# Reading a nanobody interface on the methyltransferase CheR

The starting design is a 117-residue nanobody that sits against a helix and an adjacent strand of the chemotaxis protein methyltransferase CheR from Gemmataceae. The target sequence may be just one domain of that protein.

Target: MTLVTVHTRPRVLCVDDNHDVADSAADLLDLHGFETRVCYDGQTALTLVVNFAPDICLIDLNMPGMDGDQVAAQLRDVGRPVVLVAVTAASDDRARRRIAAAGFDLHLVKPVDPRQLPTILTSIWPKMSEDAPGS

Starting nanobody: QLQLVESGGGLVQAGGSLRLSCTASGSVADMGWFRQGPGKEREFVAYIILSSGNTYYADSVKGRFTISRDNAKNTLYLQMNSLKSEDTAVYYCAATTESGGVYSNVWGKGTRVTVSS

Predicted starting complex, target first:
Amino acid sequence: MTLVTVHTRPRVLCVDDNHDVADSAADLLDLHGFETRVCYDGQTALTLVVNFAPDICLIDLNMPGMDGDQVAAQLRDVGRPVVLVAVTAASDDRARRRIAAAGFDLHLVKPVDPRQLPTILTSIWPKMSEDAPGS
Amino acid sequence: QLQLVESGGGLVQAGGSLRLSCTASGSVADMGWFRQGPGKEREFVAYIILSSGNTYYADSVKGRFTISRDNAKNTLYLQMNSLKSEDTAVYYCAATTESGGVYSNVWGKGTRVTVSS
């Protein structure tokens, strides 16, 4: 007997130097049908993109030493579709332009209610499934 | 369901001009143009924030390219003058939608511009 499940558990990599924030986001997403991993710096994120193969990267760009343009470019260069989600405190014109120019698919302005994350990410995940080979 | 439809690409000689268009099927907050040349990463070209009217340009195109918008037609334009061979690329229209503090970026399929010497 097969229990009712979602067809595919999207994989989400949560990147935030604040351990409690990263861990809490990942825990909540896991409860809502996502498979999650966490890391706390950009270099570790690059390693996990290879080993975990996330469908979605949720990246706090307020981390020390984070060059969002370079990190986004490297994350996109892994040879498969990855949805890049930026999280920032800033929403002014300069921030929005920089986020778009760096190639992020989604930009969430802090404070982010973690209870909204599953809904937000689910809204962008079905588009990736529709583009799968053989569809 | 936002769709972006680009047009205006083609073959042009160096020093020439082209005008790209991108029509959005629904409401957008920001729009812009990006490009990807052969063997290169996608790069920023020009951007406009619709609420403020502010425009931004990459240094490599400043003074040669002009971004503009016709609000009545929901259409973004990129006027490209004094074209150079290094402007050869696929040009992508991008738009941003906003709802409740969430900004979503949508991309067009791209239009090819080839600048011949």

Every structure here is predicted, and every verdict on binding is computed from those structures rather than measured. Numbering runs sequentially along each chain, without an antibody scheme.

On the helix, the nanobody's CDR2 region gathers around target Asp93. Binder Ser52 and Asn54 hydrogen-bond to it, while Ile49 and Tyr56 rest against it. Binder Tyr47, Phe34 and Phe44 together cover target Arg97, Ala100 and Ala101, and binder Asp30 forms a salt bridge with target Arg96.

Along the strand, CDR3 pairs backbone to backbone: binder Gly101, Tyr103 and Asn105 bond to target Val109, His107 and Asp105, respectively. Each mutant below is made from the current lead and compared with it, beginning with this design.

## CDR2 and the neighboring strand contact

Y56F outperforms the starting design in silico and becomes the current lead. Tyrosine lies against target Asp93 and Arg97, and phenylalanine keeps those contacts while adding Arg94. The only chemical difference is a hydroxyl, so the useful part is probably the ring, which can lie along the aliphatic stems of charged side chains.

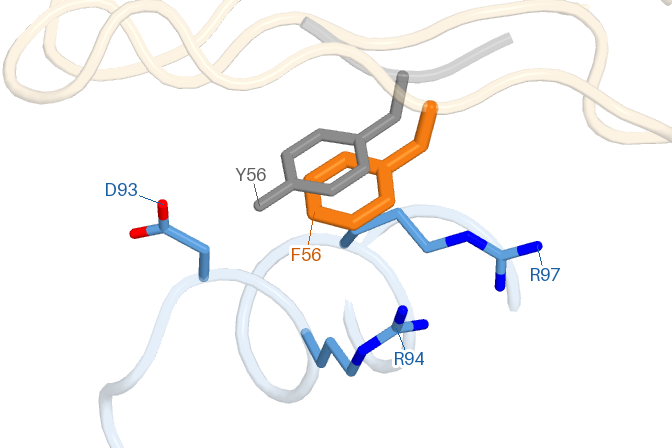
Y56F beside target Asp93, Arg94 and Arg97, with the old side chain in gray, the new one in orange and target residues in blue. Throughout, dashed lines are the polar contacts of just the one model drawn; some don't hold up in repeat predictions, and the text doesn't count them.

S51P is strongly disfavored by the calculation. Binder Ser51 only grazes target Arg96, yet the proline mutant has no reliable docked position. With so little contact to lose, the likely problem is loop shape, since proline restricts the backbone and removes an amide hydrogen.

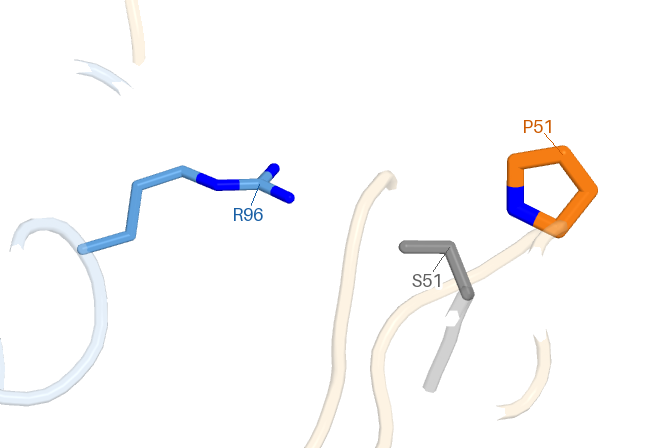
S51P near target Arg96.

With S104I, the nanobody underperforms by a wide margin in silico. Binder Ser104 lightly brushes target Asp105 and Leu106, and the isoleucine version cannot be placed with confidence. This position lies between residues that pair with the target backbone, so a side chain branching close to the main chain may disturb that pairing.

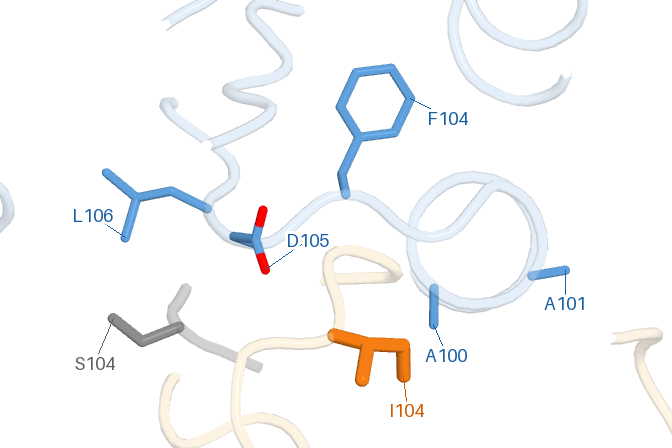
S104I laid onto the earlier design's pose, with target Ala100, Ala101, Phe104, Asp105 and Leu106.

The calculation heavily disfavors N54D. Binder Asn54 hydrogen-bonds to target Asp93, and no dependable complex emerges after the change. Aspartate has nearly the same shape, but it replaces a hydrogen-bond donor with a negative charge, plausibly turning attraction into repulsion.

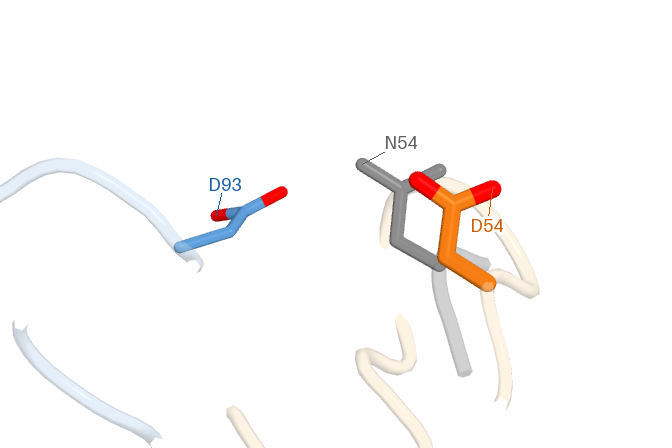
N54D next to target Asp93.

I49K falls far below the current lead in silico. Binder Ile49 nestles against target Asp93 and Arg96, whereas the lysine mutant's placement is uncertain. Lysine might look like a partner for the aspartate, but it would also approach the arginine and give up a compact nonpolar surface. Either cost could matter.

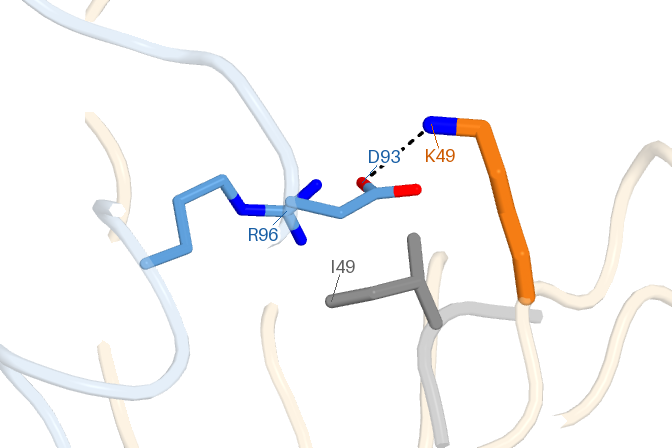
I49K with target Asp93 and Arg96.

Combining F56Y with S104L gives a mutant that the calculation sharply disfavors. Neither the ring's contacts on the helix nor the light touch of binder position 104 on the strand can be followed into a trustworthy model. Tyr56 is compatible with docking in the starting design, which casts suspicion on leucine, although the return to tyrosine probably costs something too.

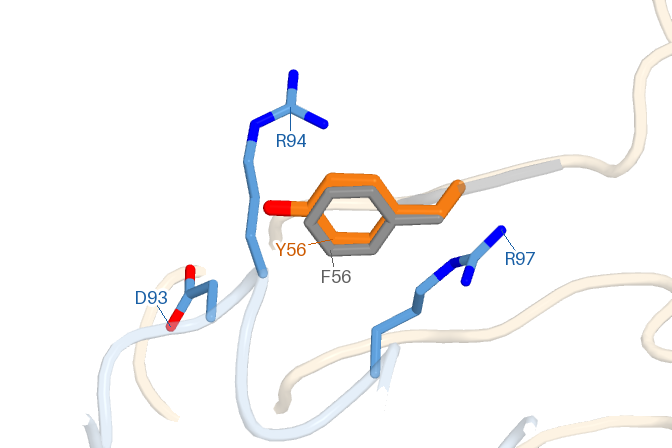
F56Y laid onto the earlier design's pose, beside target Asp93, Arg94 and Arg97.

S51D comes out about level in the calculation, so the current lead keeps serine. Aspartate turns a glancing contact with target Arg96 into a salt bridge, but it also lands near the negative charge of target Asp93. The effects may cancel, which is a reason to inspect all the neighbors of any new charge.

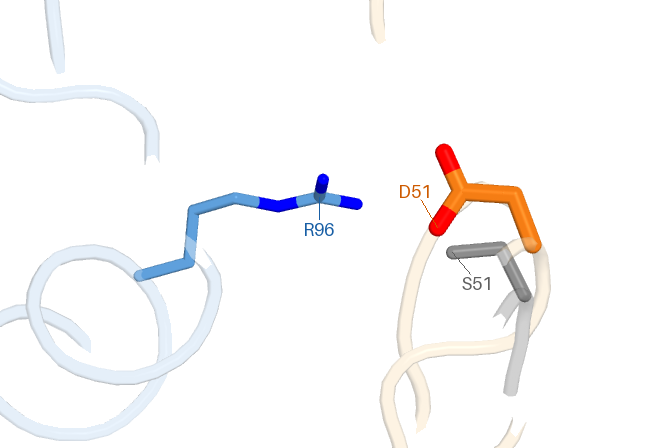
S51D beside target Arg96.

## Side chains around target Arg96 and Asp93

Y103K underperforms severely in silico. Binder Tyr103 spans helix and strand, touching target Arg96, His107 and Val109 while its backbone bonds to His107. With lysine, the prediction settles on no convincing arrangement. Loss of the broad ring is a likely cause, perhaps compounded by positive charge near the arginine.

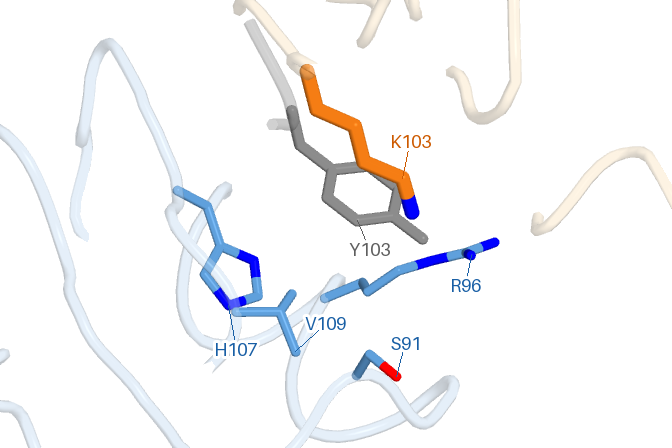
Y103K laid onto the earlier design's pose, among target Ser91, Arg96, His107 and Val109.

Together, N54Y and S104W are strongly disfavored by the calculation. One removes the amide that bonds to target Asp93, and the other puts a bulky ring where serine skims target Asp105 and Leu106. The resulting complex is too uncertain to interpret, and the loss cannot be assigned to either change alone.

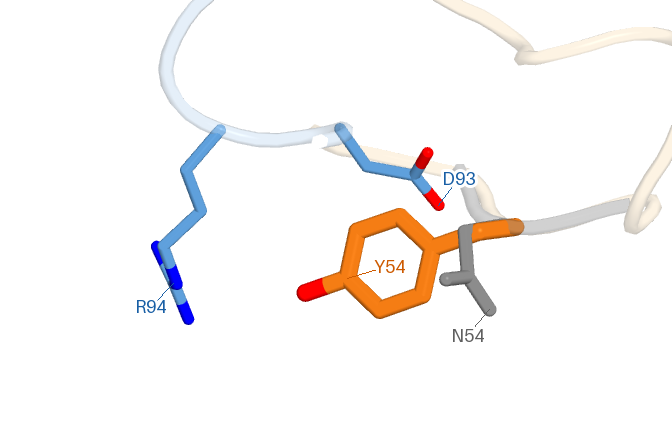
N54Y laid onto the earlier design's pose, near target Asp93 and Arg94.

For Y103Q, the computed result is far worse than the current lead. The tyrosine's packing against target Arg96, His107 and Val109 gives way to an unresolved binding mode. Glutamine is neutral, so charge cannot explain both replacements at this position. Both could still make the backbone bond, which points to the aromatic side chain as the missing piece.

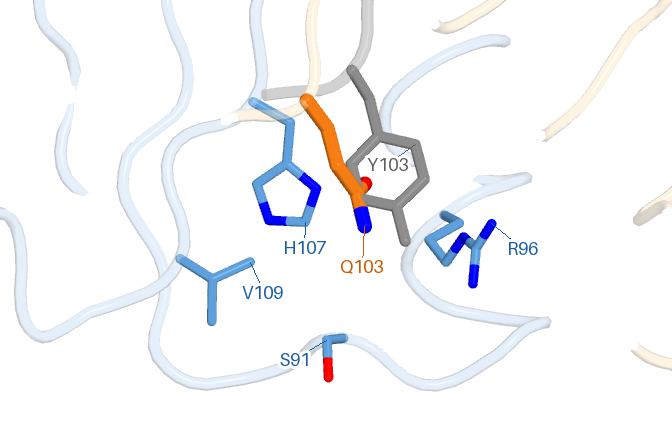
Y103Q with target Ser91, Arg96, His107 and Val109.

F56D greatly underperforms in silico. Binder Phe56 covers target Asp93, Arg94 and Arg97, and the aspartate mutant finds no secure seat. The nearby arginines apparently cannot compensate for losing the ring and bringing another carboxylate toward Asp93.

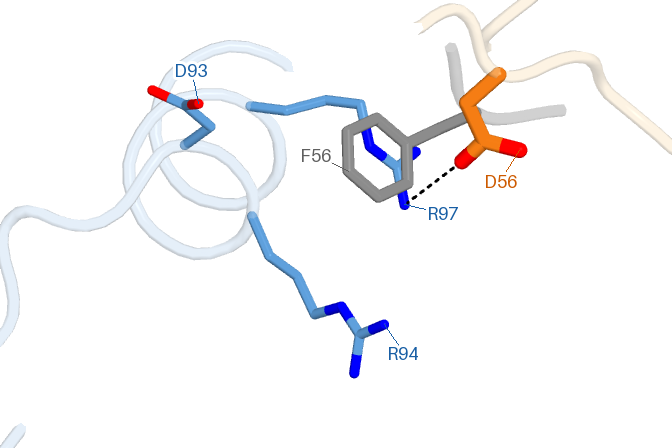
F56D facing target Asp93, Arg94 and Arg97.

The calculation also disfavors F56N by a large margin. Again the ring's contacts with the helix give way to an unreliable model, this time without added charge. Taken with the tyrosine and aspartate results, this suggests that binder position 56 needs an aromatic surface that a short polar group cannot supply.

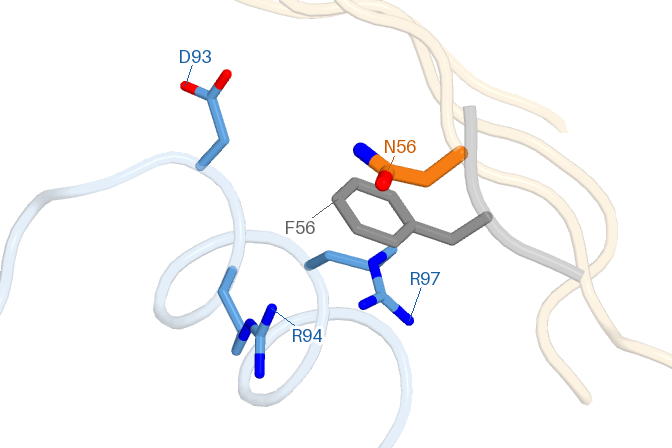
F56N alongside target Asp93, Arg94 and Arg97.

## CDR3 along the target strand

S104G underperforms in silico, though less drastically than the isoleucine mutant. Serine's faint contacts with target Asp105 and Leu106 do little to explain why the glycine version docks uncertainly. Extra flexibility may make this stretch of CDR3 less ready to pair with the strand.

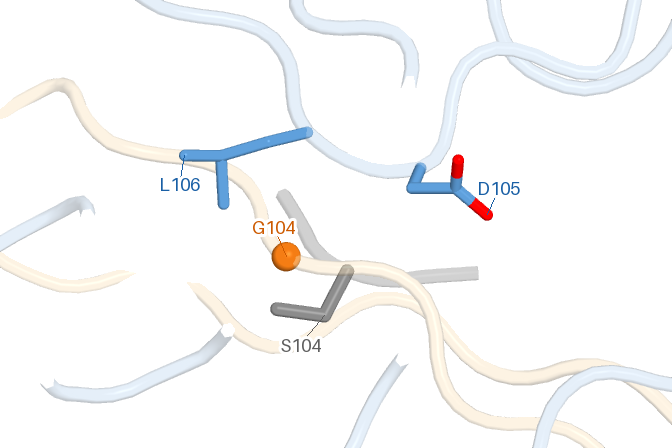
S104G next to target Asp105 and Leu106.

N105M is strongly favored by the calculation and joins Phe56 in the current lead. Binder Asn105 hydrogen-bonds to the backbone of target Phe104. Methionine gives up that bond, retains the packing and backbone pairing with target Asp105, and reaches target Ala100 on the helix. Its flexible, nonpolar side chain seems to fill the space between helix and strand. Such packing can be worth more than a hydrogen bond that water could otherwise satisfy.

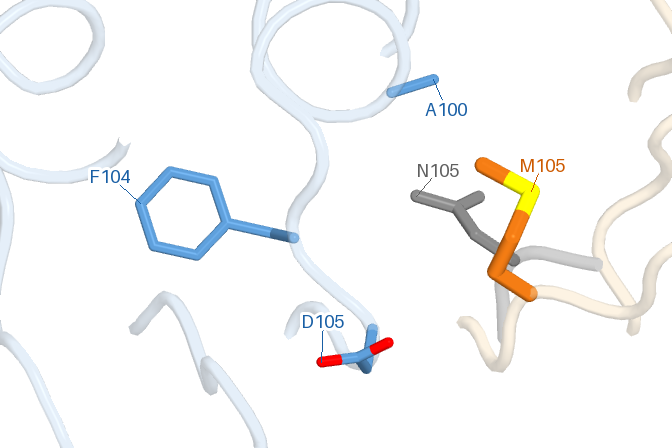
N105M with target Ala100, Phe104 and Asp105.

V102I makes no appreciable computed difference, and valine stays. Binder Val102 already meets target Leu106 and Leu108, and isoleucine extends the contact to target Ile120. Both suit this hydrophobic patch, but the longer reach brings no predicted advantage.

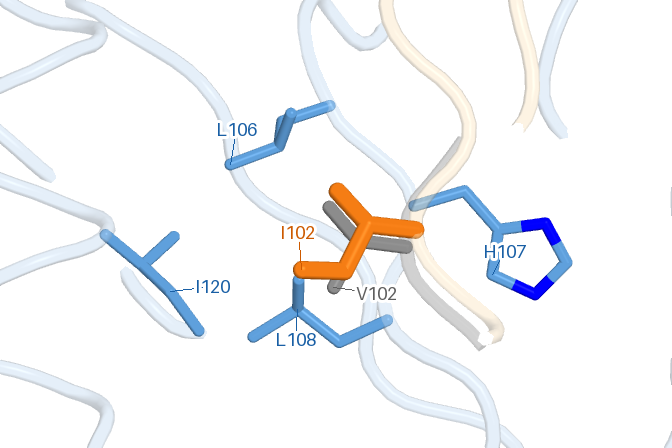
V102I among target Leu106, His107, Leu108 and Ile120.

## The helix face and the interface rim

Paired, Y47W and S104R outperform the current lead in silico, and both are carried forward. Binder Trp47 covers target Arg97 and Ala100 as tyrosine does, but with a larger ring. Binder Arg104 leans on target Leu106, which serine only brushes. Arginine's unbranched stem can pack while its charged tip stays in water, possibly distinguishing it from the hydrophobic residues tried there. Neither change is tested alone, so the gain belongs to the pair.

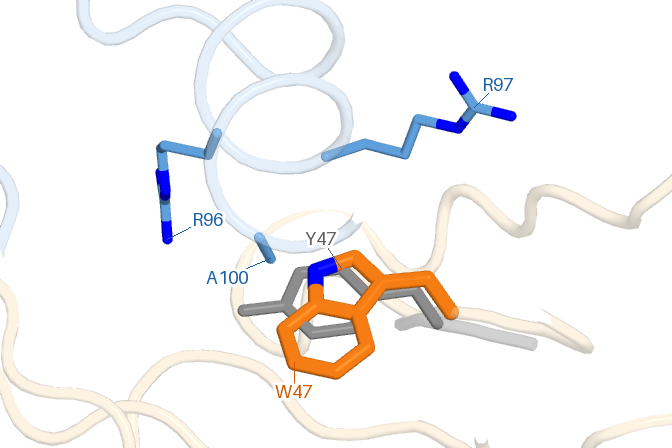
Y47W beside target Arg96, Arg97 and Ala100.

S51T roughly ties with the current lead in the calculation and is not kept. Threonine, like serine, makes only marginal contact with target Arg96, so its extra methyl group appears to find little to do.

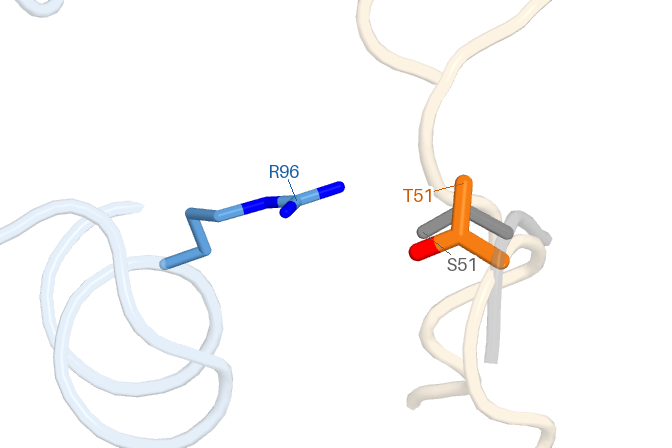
S51T near target Arg96.

With S51E, the computed standing is essentially unchanged, and serine remains. The slight contact with target Arg96 disappears, and glutamate finds no consistent partner on the target. Its longer side chain may simply point into solvent.

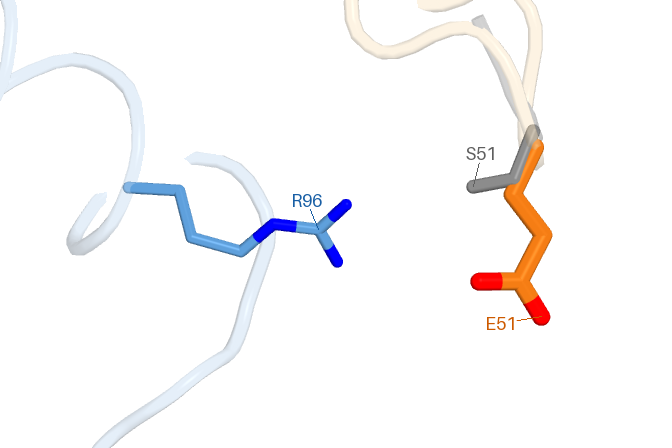
S51E shown with target Arg96.

## The interface as a whole

The best design carries Y47W, Y56F, S104R and N105M. It far outperforms the starting nanobody in silico, and its interface is predicted with confidence.

Final nanobody: QLQLVESGGGLVQAGGSLRLSCTASGSVADMGWFRQGPGKEREFVAWIILSSGNTFYADSVKGRFTISRDNAKNTLYLQMNSLKSEDTAVYYCAATTESGGVYRMVWGKGTRVTVSS

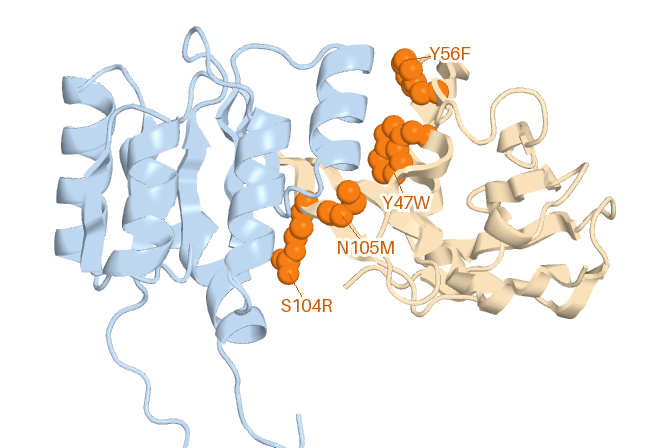
The whole final complex, with the target in pale blue, the binder in pale orange and side chains that differ from the start as orange spheres.

On the target helix, the predictions favor aromatic cover with well-placed hydrogen-bond donors. That means phenylalanine at binder position 56, a ring at 47, nonpolar Ile49, and Ser52 and Asn54 directed at target Asp93. Binder Asp30 keeps its salt bridge to target Arg96, and binder Phe34 and Phe44 cover target Ala101, although these residues and Ser52 are never varied. Also untested is binder Glu41, which sits near the like charge of target Asp77.

Along the strand, the predictions favor an intact CDR3 backbone pairing, with valine or isoleucine at binder position 102, tyrosine at 103, and methionine at 105 reaching toward the helix. Position 104 accommodates serine, or arginine when accompanied by Trp47.

The calculations argue against replacing the binder's rings at 56 or 103 with nonaromatic polar residues, and against aspartate at 54 or lysine at 49. Glycine and isoleucine are disfavored at 104, as are the combinations containing leucine or tryptophan there. Position 51 tolerates several polar side chains without a predicted gain in binding, but proline is best avoided.